# Substitutions in a nanobody designed against ferrous iron transport protein A

The target is bacterial ferrous iron transport protein A.

Target sequence: MAPIPLSEAPLHRPVIVAGYAGEDFAIERFRELGFTLGTVLVVRRRAPLGGSFEVECRGLRIGVRAEEAATIYVLIPNGNGSH

Starting nanobody, numbered sequentially along the chain: QVQLVESGGGLVQAGDSLRLSCAASGRTSSLYAVAWFRQAPGKEREFVAAIYWKDGSTYYADSVRGRFTISKDNAKNTVNLRMNSLKSEDTAIYYCAATPVRYEVGLTNPDFYNYWGQGTQVTVSS

Modelled complex:
């Protein structure tokens, strides 16, 4: 169960913030948006041109640029273990 | 991108000491943690020790705590593993691994590491 960038997360599926790769100012911005470690996020929409994502966090929908989404690492919860 | 190259493996007797080195090159300023893992024949890769790149904090597997020391040489961009009181159970291929991702947990899990060296063999005979 390897972490993946948020930009690669499947639509409409809960994922859990696991870590950050990137500059300190960008990480602080994510924390201000509520994308803190252990927080559940759901990607609700990807823009057709690929530049932005609509991410649901604690009931709010927040626009995130693709470059930003690539620096947040998440885990996809495994509902039932297999293998 | 980061490249890792291990060195220092070899054949030693039980009770001996050995020092492994991991030379890091490339975009090393972005690294968060560097760890040593090892893999004995027929076993899965297991965590040995980790060091946080910026503050130098360390963490050890219980099986090596008190015998092994991980350290970082900032001038040479190397991470060292000094292994004292070696036992036959320490026989394995030792791998250096690194991640730029700031994880709160999971640093003992090899799946959380993005860059890997080729490995260096350590053999401890009795």
């Amino acid at each position: 169960m390897a972490p993946i960038p948020l930009s690669e997360a499947p639509l409409h599926r809960p994922v859990i913030v696991a870590g950050y790769a990137g500059e300190d100012f960008a990480i602080e911005r994510f924390r201000e948006l509520g994308f803190t470690l252990g927080t559940v996020l759901v990607v609700r929409r990807r823009a057709p041109l690929g530049g932005s994502f609509e991410v649901e966090c604690r009931g709010l929908r927040i626009g995130v640029r693709a470059e930003e989404a690539a620096t947040i690492y998440v885990l996809i919860p495994n509902g039932n273990g297999s293998h | 991108q980061v490249q890792l190259v291990e060195s220092g493996g070899g054949l030693v007797q039980a009770g001996d000491s050995l020092r492994l080195s991991c030379a890091a090159s490339g975009r090393t300023s972005s690294l968060y943690a560097v760890a040593w893992f090892r893999q004995a024949p027929g076993k899965e890769r297991e965590f040995v020790a980790a060091i946080y790149w910026k503050d130098g904090s360390t963490y050890y597997a219980d099986s090596v705590r008190g015998r092994f020391t991980i350290s970082k040489d900032n001038a040479k961009n190397t991470v060292n593993l000094r292994m004292n009181s070696l036992k036959s159970e320490d026989t394995a291929i030792y791998y250096c691994a690194a991640t730029p991702v700031r994880y709160e947990v999971g640093l003992t899990n090899p799946d959380f590491y993005n860059y890997w060296g080729q490995g260096t063999q350590v053999t401890v005979s009795s």

All structures and binding outcomes described here are computational predictions, and none has been measured experimentally.

## Y103G

The first mutant carries Y103G in the nanobody's CDR3, and its predicted affinity falls sharply. In the starting design, Tyr103 lies against the target's Pro3 and the strand residues Ala18 and Gly19. With glycine, the nanobody has no reliable modelled position on the target. A flat ring suits a surface of such small residues, and glycine presumably leaves it uncovered while loosening the loop. The starting design remains the running best.

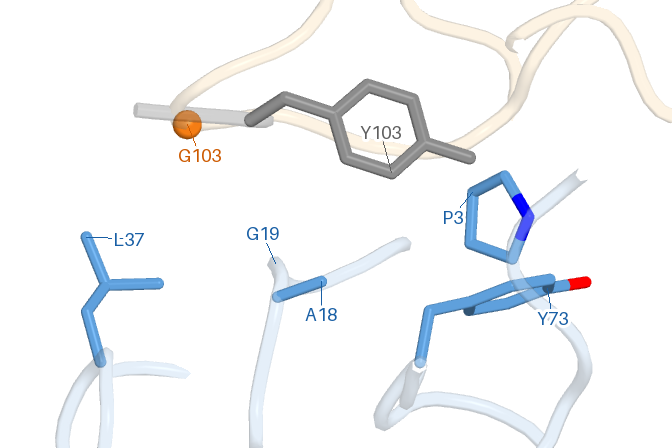
Y103G beside target Pro3, Ala18, Gly19, Leu37 and Tyr73, with the old side chain in gray, the new one in orange and target residues in blue. Here and below, any dashes link polar atoms that lie close in one sampled model; the description keeps to bonds found in a majority of the models.

## D111Y

With D111Y, also in CDR3, predicted binding is weaker. Asp111 rests on Ala2 at the target's N-terminus, whereas the tyrosine mutant yields no dependable complex. A large, rigid ring may be hard to accommodate there. Asp111 stays.

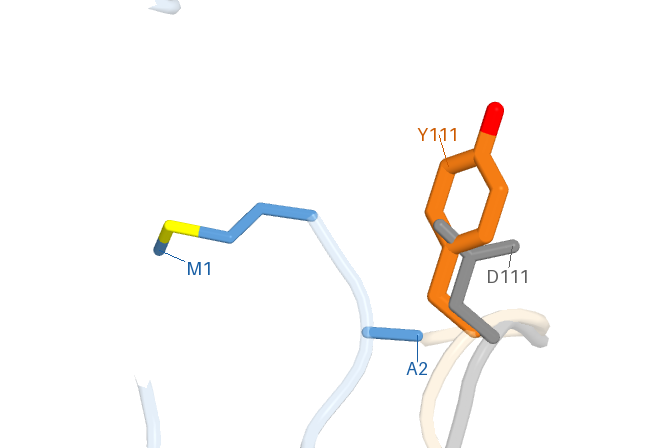
D111Y near the target's Met1 and Ala2.

## E104D and D111L

Combining E104D and D111L in CDR3 raises predicted affinity. Asp104 touches the target's Leu37, as the longer glutamate did, and Leu111 takes over the contact with Ala2. Leucine is chemically a more natural partner than a carboxylate for an alanine methyl group, while the shorter acid preserves the charge at 104. Either could account for the gain. Both are carried forward in the new running best.

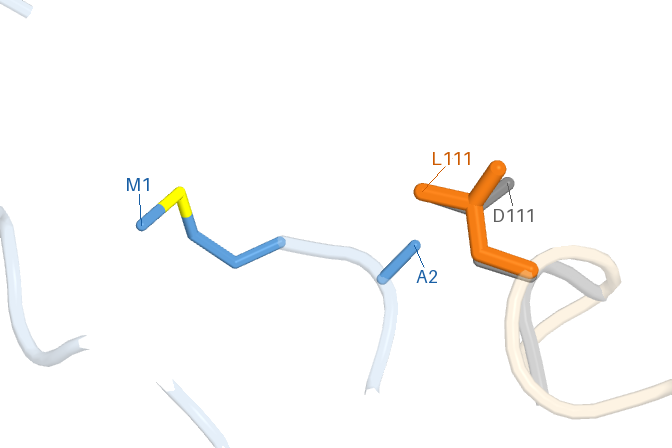
D111L with the target's Met1 and Ala2.

## S57R and D104V

The mutant pairing S57R in CDR2 with D104V ranks far lower. Ser57 has no persistent contact with the target, and Asp104 lies against the target's Leu37. After the substitutions, the complex cannot be placed with confidence. One adds a positive charge and the other removes a negative one, but their effects cannot be separated here. Neither is kept.

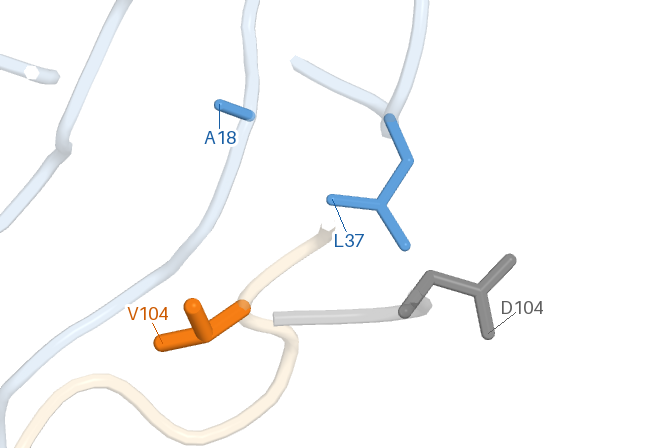
D104V, laid onto the earlier design's pose, near target Ala18 and Leu37.

## Y103F

Y103F is predicted to be very harmful. Tyr103 covers the target's Pro3, Ala18 and Gly19, but phenylalanine leaves the binding arrangement uncertain. The two side chains differ only by a hydroxyl, which suggests that an aromatic ring alone is insufficient. No hydrogen bond from that hydroxyl to the target is evident, so its role is unexplained. Tyrosine is retained.

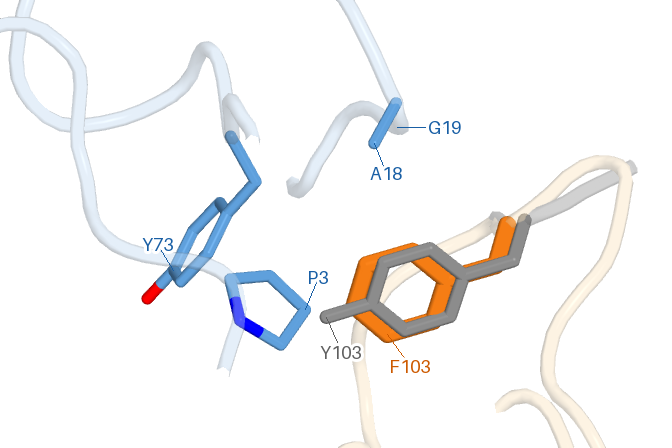
Y103F alongside target Pro3, Ala18, Gly19 and Tyr73.

## D104N and F112L

Predicted binding is much weaker when D104N accompanies F112L in CDR3. In the running best, Asp104 meets the target's Leu37 and Phe112 meets its Pro3, while the mutant has no trustworthy placement. Asparagine keeps the shape of aspartate without its charge, and leucine gives up the flat face that commonly stacks on proline. Either loss could be responsible, and the pair is discarded.

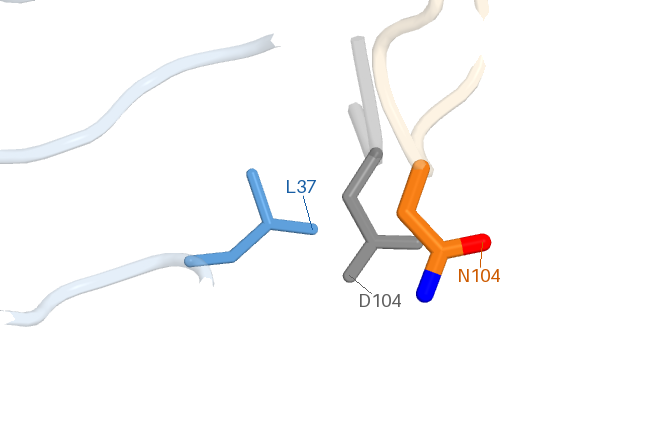
D104N next to the target's Leu37.

## D104V and F112I

D104V together with F112I also ranks far below the running best. The contacts of Asp104 with target Leu37 and of Phe112 with target Pro3 give way to an uncertain complex. Both new residues are hydrophobic and branch close to the backbone, so they may fit the loop poorly despite their nonpolar partners. The cost cannot be assigned to either, and neither is adopted.

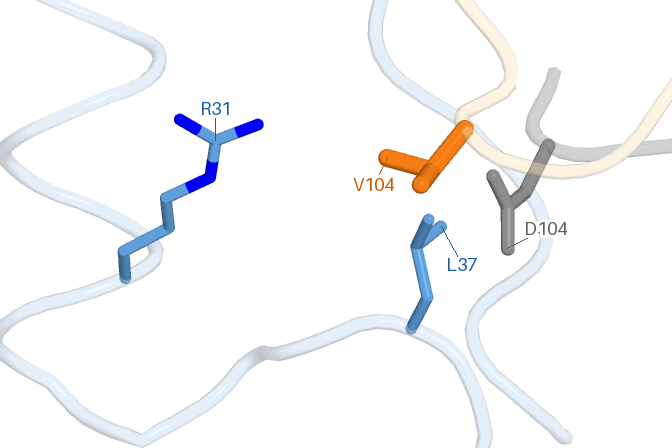
D104V near target Arg31 and Leu37.

## Y103D

Under Y103D, predicted affinity falls steeply. The ring that covered the target's Pro3, Ala18 and Gly19 is gone, and no convincing binding mode emerges. Aspartate is probably too short to span this patch, which also offers no positive charge to offset burial of a carboxylate. The running best is unchanged.

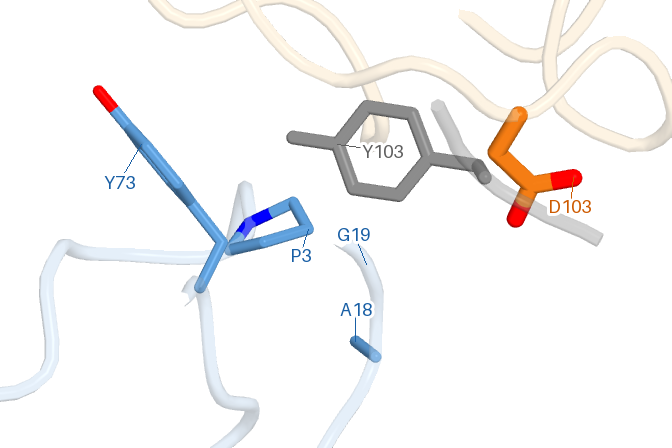
Y103D facing target Pro3, Ala18, Gly19 and Tyr73.

## V105N

The CDR3 substitution V105N is predicted to be helpful. Neither valine nor asparagine holds a consistent contact with the target, so the interface does not explain the gain. A polar side chain might suit the local surroundings or the loop's conformation better. Asn105 joins Asp104 and Leu111 in the running best.

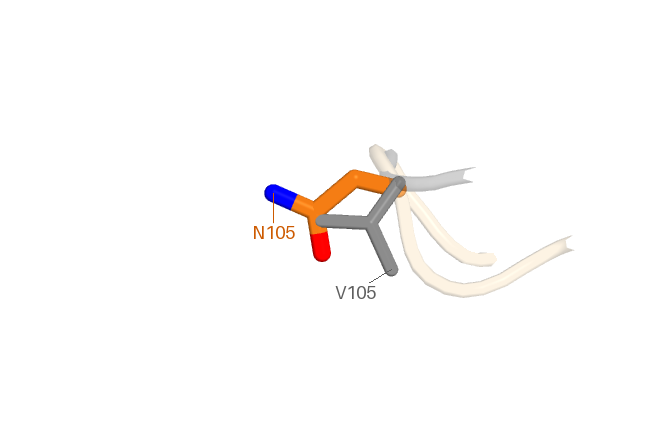
V105N, with no target residue close enough to be drawn.

## D104V

Made alone, D104V weakens predicted binding. Valine still touches the target's Leu37, as aspartate did, but the nanobody's Leu111 loses a contact that it makes with target Met1 in the running best. Matching leucine with another hydrophobic residue thus brings no benefit. The acid may instead help to position the loop, an inference consistent with a change appearing several residues away. Asp104 is kept.

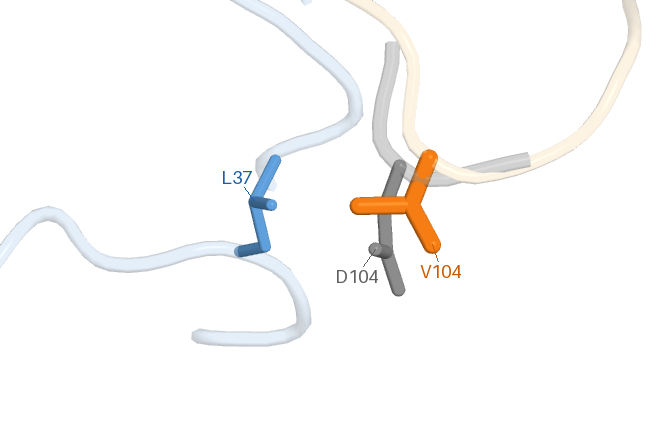
D104V beside the target's Leu37.

## R102N

R102N, in CDR3, produces a large fall in predicted affinity. In the running best, Arg102 forms a salt bridge with the target's Asp24, lies along Ile27 in the same helix, and donates a hydrogen bond to the backbone of Gly22. Its own backbone is hydrogen bonded to that of target Tyr20.

Asparagine preserves only this main-chain bond, and a new contact between the nanobody's Tyr103 and the target's Tyr73 does not compensate. The position appears to need arginine's reach and positive charge, so Arg102 stays.

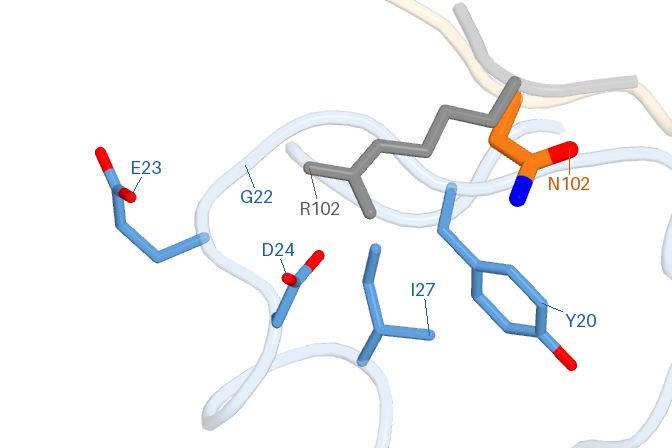
R102N among target Tyr20, Gly22, Glu23, Asp24 and Ile27.

## R102T and D104Y

The mutant with R102T and D104Y ranks much lower. It has no well-defined complex in which to assess the former contacts of Arg102 with target Tyr20, Gly22, Asp24 and Ile27, or of Asp104 with Leu37. Threonine cannot form the salt bridge, which fits the result with asparagine, although the bulky tyrosine at 104 may also contribute. Both substitutions are dropped.

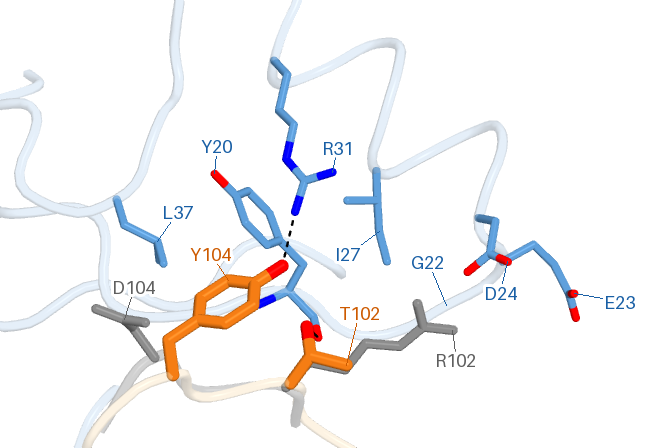
R102T and D104Y with target Tyr20, Gly22, Glu23, Asp24, Ile27, Arg31 and Leu37.

## P100D

P100D, in CDR3, is predicted to be harmless, ranking about level with the running best. Proline only grazes the target's Tyr20 and Ala21, and aspartate does the same. This peripheral position seems to tolerate both a charge and the loss of proline's rigidity. With no clear gain, Pro100 remains.

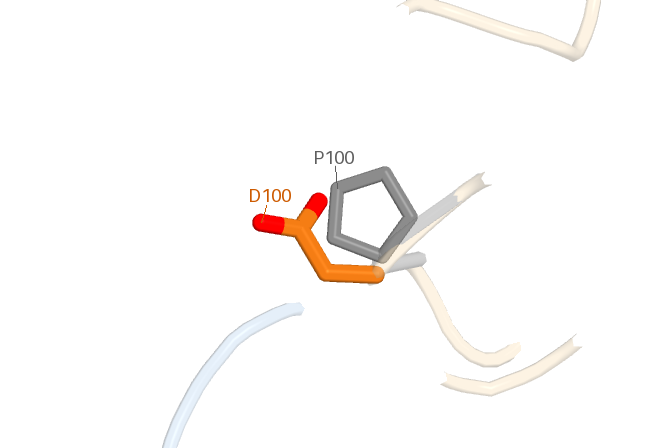
P100D, with no target residue near enough to be shown.

## Y103N

Predicted binding is far weaker with Y103N. The packing of Tyr103 on target Pro3, Ala18 and Gly19 is replaced by an unresolved arrangement. Asparagine is neutral and can form hydrogen bonds, yet it fares poorly, as aspartate did. Polarity without the ring is apparently inadequate, and the substitution is not carried forward.

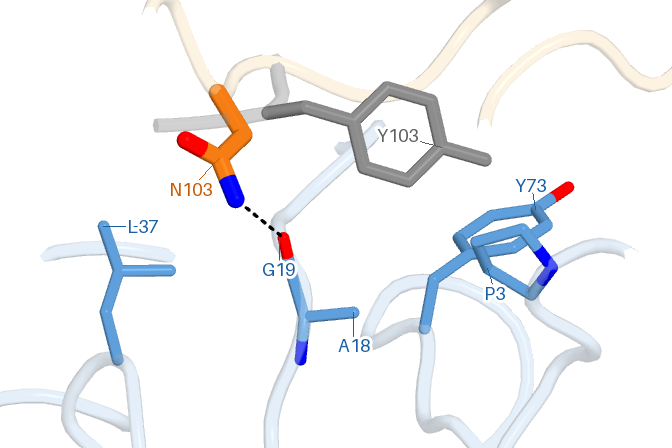
Y103N near target Pro3, Ala18, Gly19, Leu37 and Tyr73.

## Y103F with Asn105 present

Repeated on the running best that now contains Asn105, Y103F again ranks far lower. This time the contacts can be compared. Phenylalanine stays on the target's Pro3 but loses Ala18 and Gly19, and the nanobody's Leu111 parts from target Met1. The hydroxyl may help to seat the ring against the strand and so steady the rest of the loop. Tyr103 is retained.

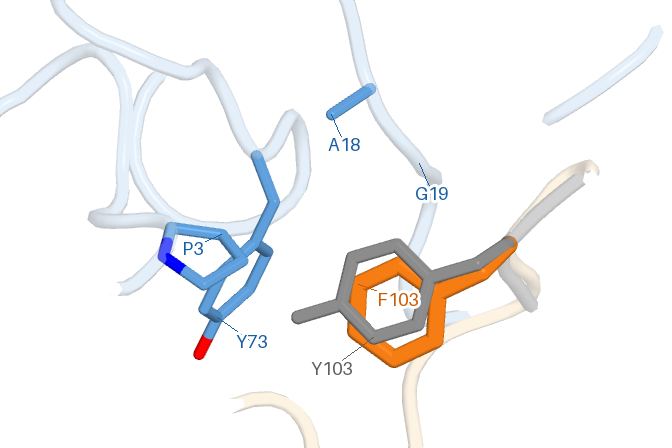
Y103F in the Asn105 design, with target Pro3, Ala18, Gly19 and Tyr73.

## F112V

F112V lowers predicted affinity greatly. In the running best, Phe112 spans the target's Pro3 and the strand residue Leu75, whereas the valine mutant cannot be positioned reliably. Valine is probably too small to bridge these nonpolar residues. This single substitution makes it plausible that losing the ring also hurt the earlier mutants containing F112L and F112I. Phe112 stays.

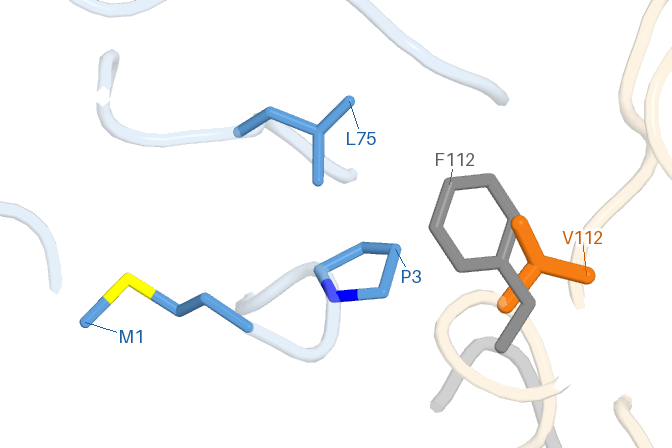
F112V beside target Met1, Pro3 and Leu75.

## D104H and L111I

Together, D104H and L111I are predicted to be strongly harmful. His104 keeps the contact with target Leu37. Ile111 touches Ala2 but not Met1, whereas Leu111 reaches both. Isoleucine's earlier branch point could explain this, but the Met1 contact also disappeared when position 104 alone was changed to valine. Either substitution may therefore be the cause, and neither is kept.

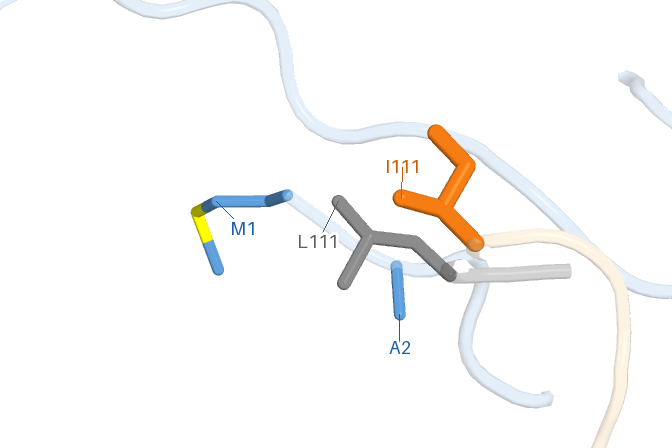
L111I with the target's Met1 and Ala2.

## A33R

With A33R in CDR1, predicted binding is stronger. Neither alanine nor arginine makes a lasting contact with the target, so the contacts offer no explanation. An indirect effect on the nanobody's loops or overall charge is possible. Arg33 is carried into the running best.

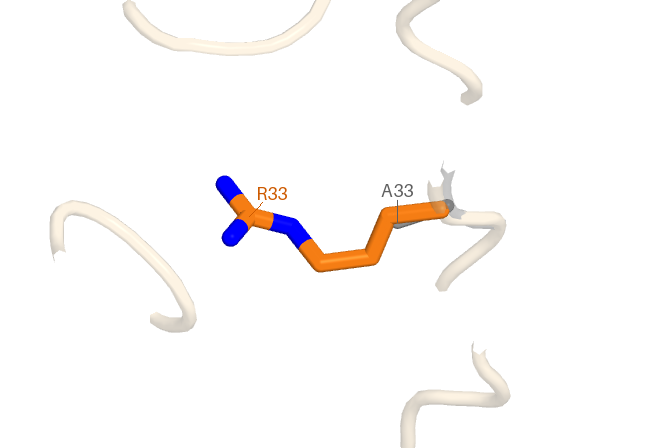
A33R, with no target residue within drawing range.

## The final design

The best design overall carries A33R, E104D, V105N and D111L. It ranks far higher than the starting nanobody, although its predicted interface is only moderately confident.

Final sequence: QVQLVESGGGLVQAGDSLRLSCAASGRTSSLYRVAWFRQAPGKEREFVAAIYWKDGSTYYADSVRGRFTISKDNAKNTVNLRMNSLKSEDTAIYYCAATPVRYDNGLTNPLFYNYWGQGTQVTVSS

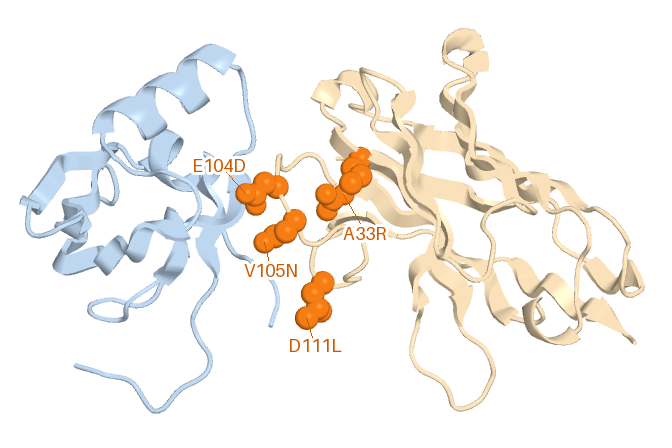
The final complex, with the target in pale blue, the nanobody in pale orange and the side chains that differ from the start as orange spheres.

## What the predictions favor against this target

The modelled interface is carried by CDR3. The predictions favor arginine at nanobody position 102, where it pairs with target Asp24, lies on Ile27 and hydrogen bonds through its backbone to Tyr20. At 103 they favor tyrosine specifically, covering target Pro3, Ala18 and Gly19. At 112 they favor phenylalanine, bridging target Pro3 and Leu75. The nanobody's Val101 rests on target Gly19, Tyr20 and Tyr73, but was never varied.

Beside these residues, the preferred combination is a short acid at 104, against target Leu37, and leucine at 111, against Met1 and Ala2, although their benefits were not separated. Asn105 and Arg33 each improve predicted binding without steady target contacts, and position 100 accepts proline or aspartate.

The predictions argue against a short, neutral residue at 102, against removing the ring or just the hydroxyl at 103, and against a small aliphatic residue at 112. Tyrosine at 111 is also disfavored, as is valine at 104, despite its hydrophobic neighbor on the target.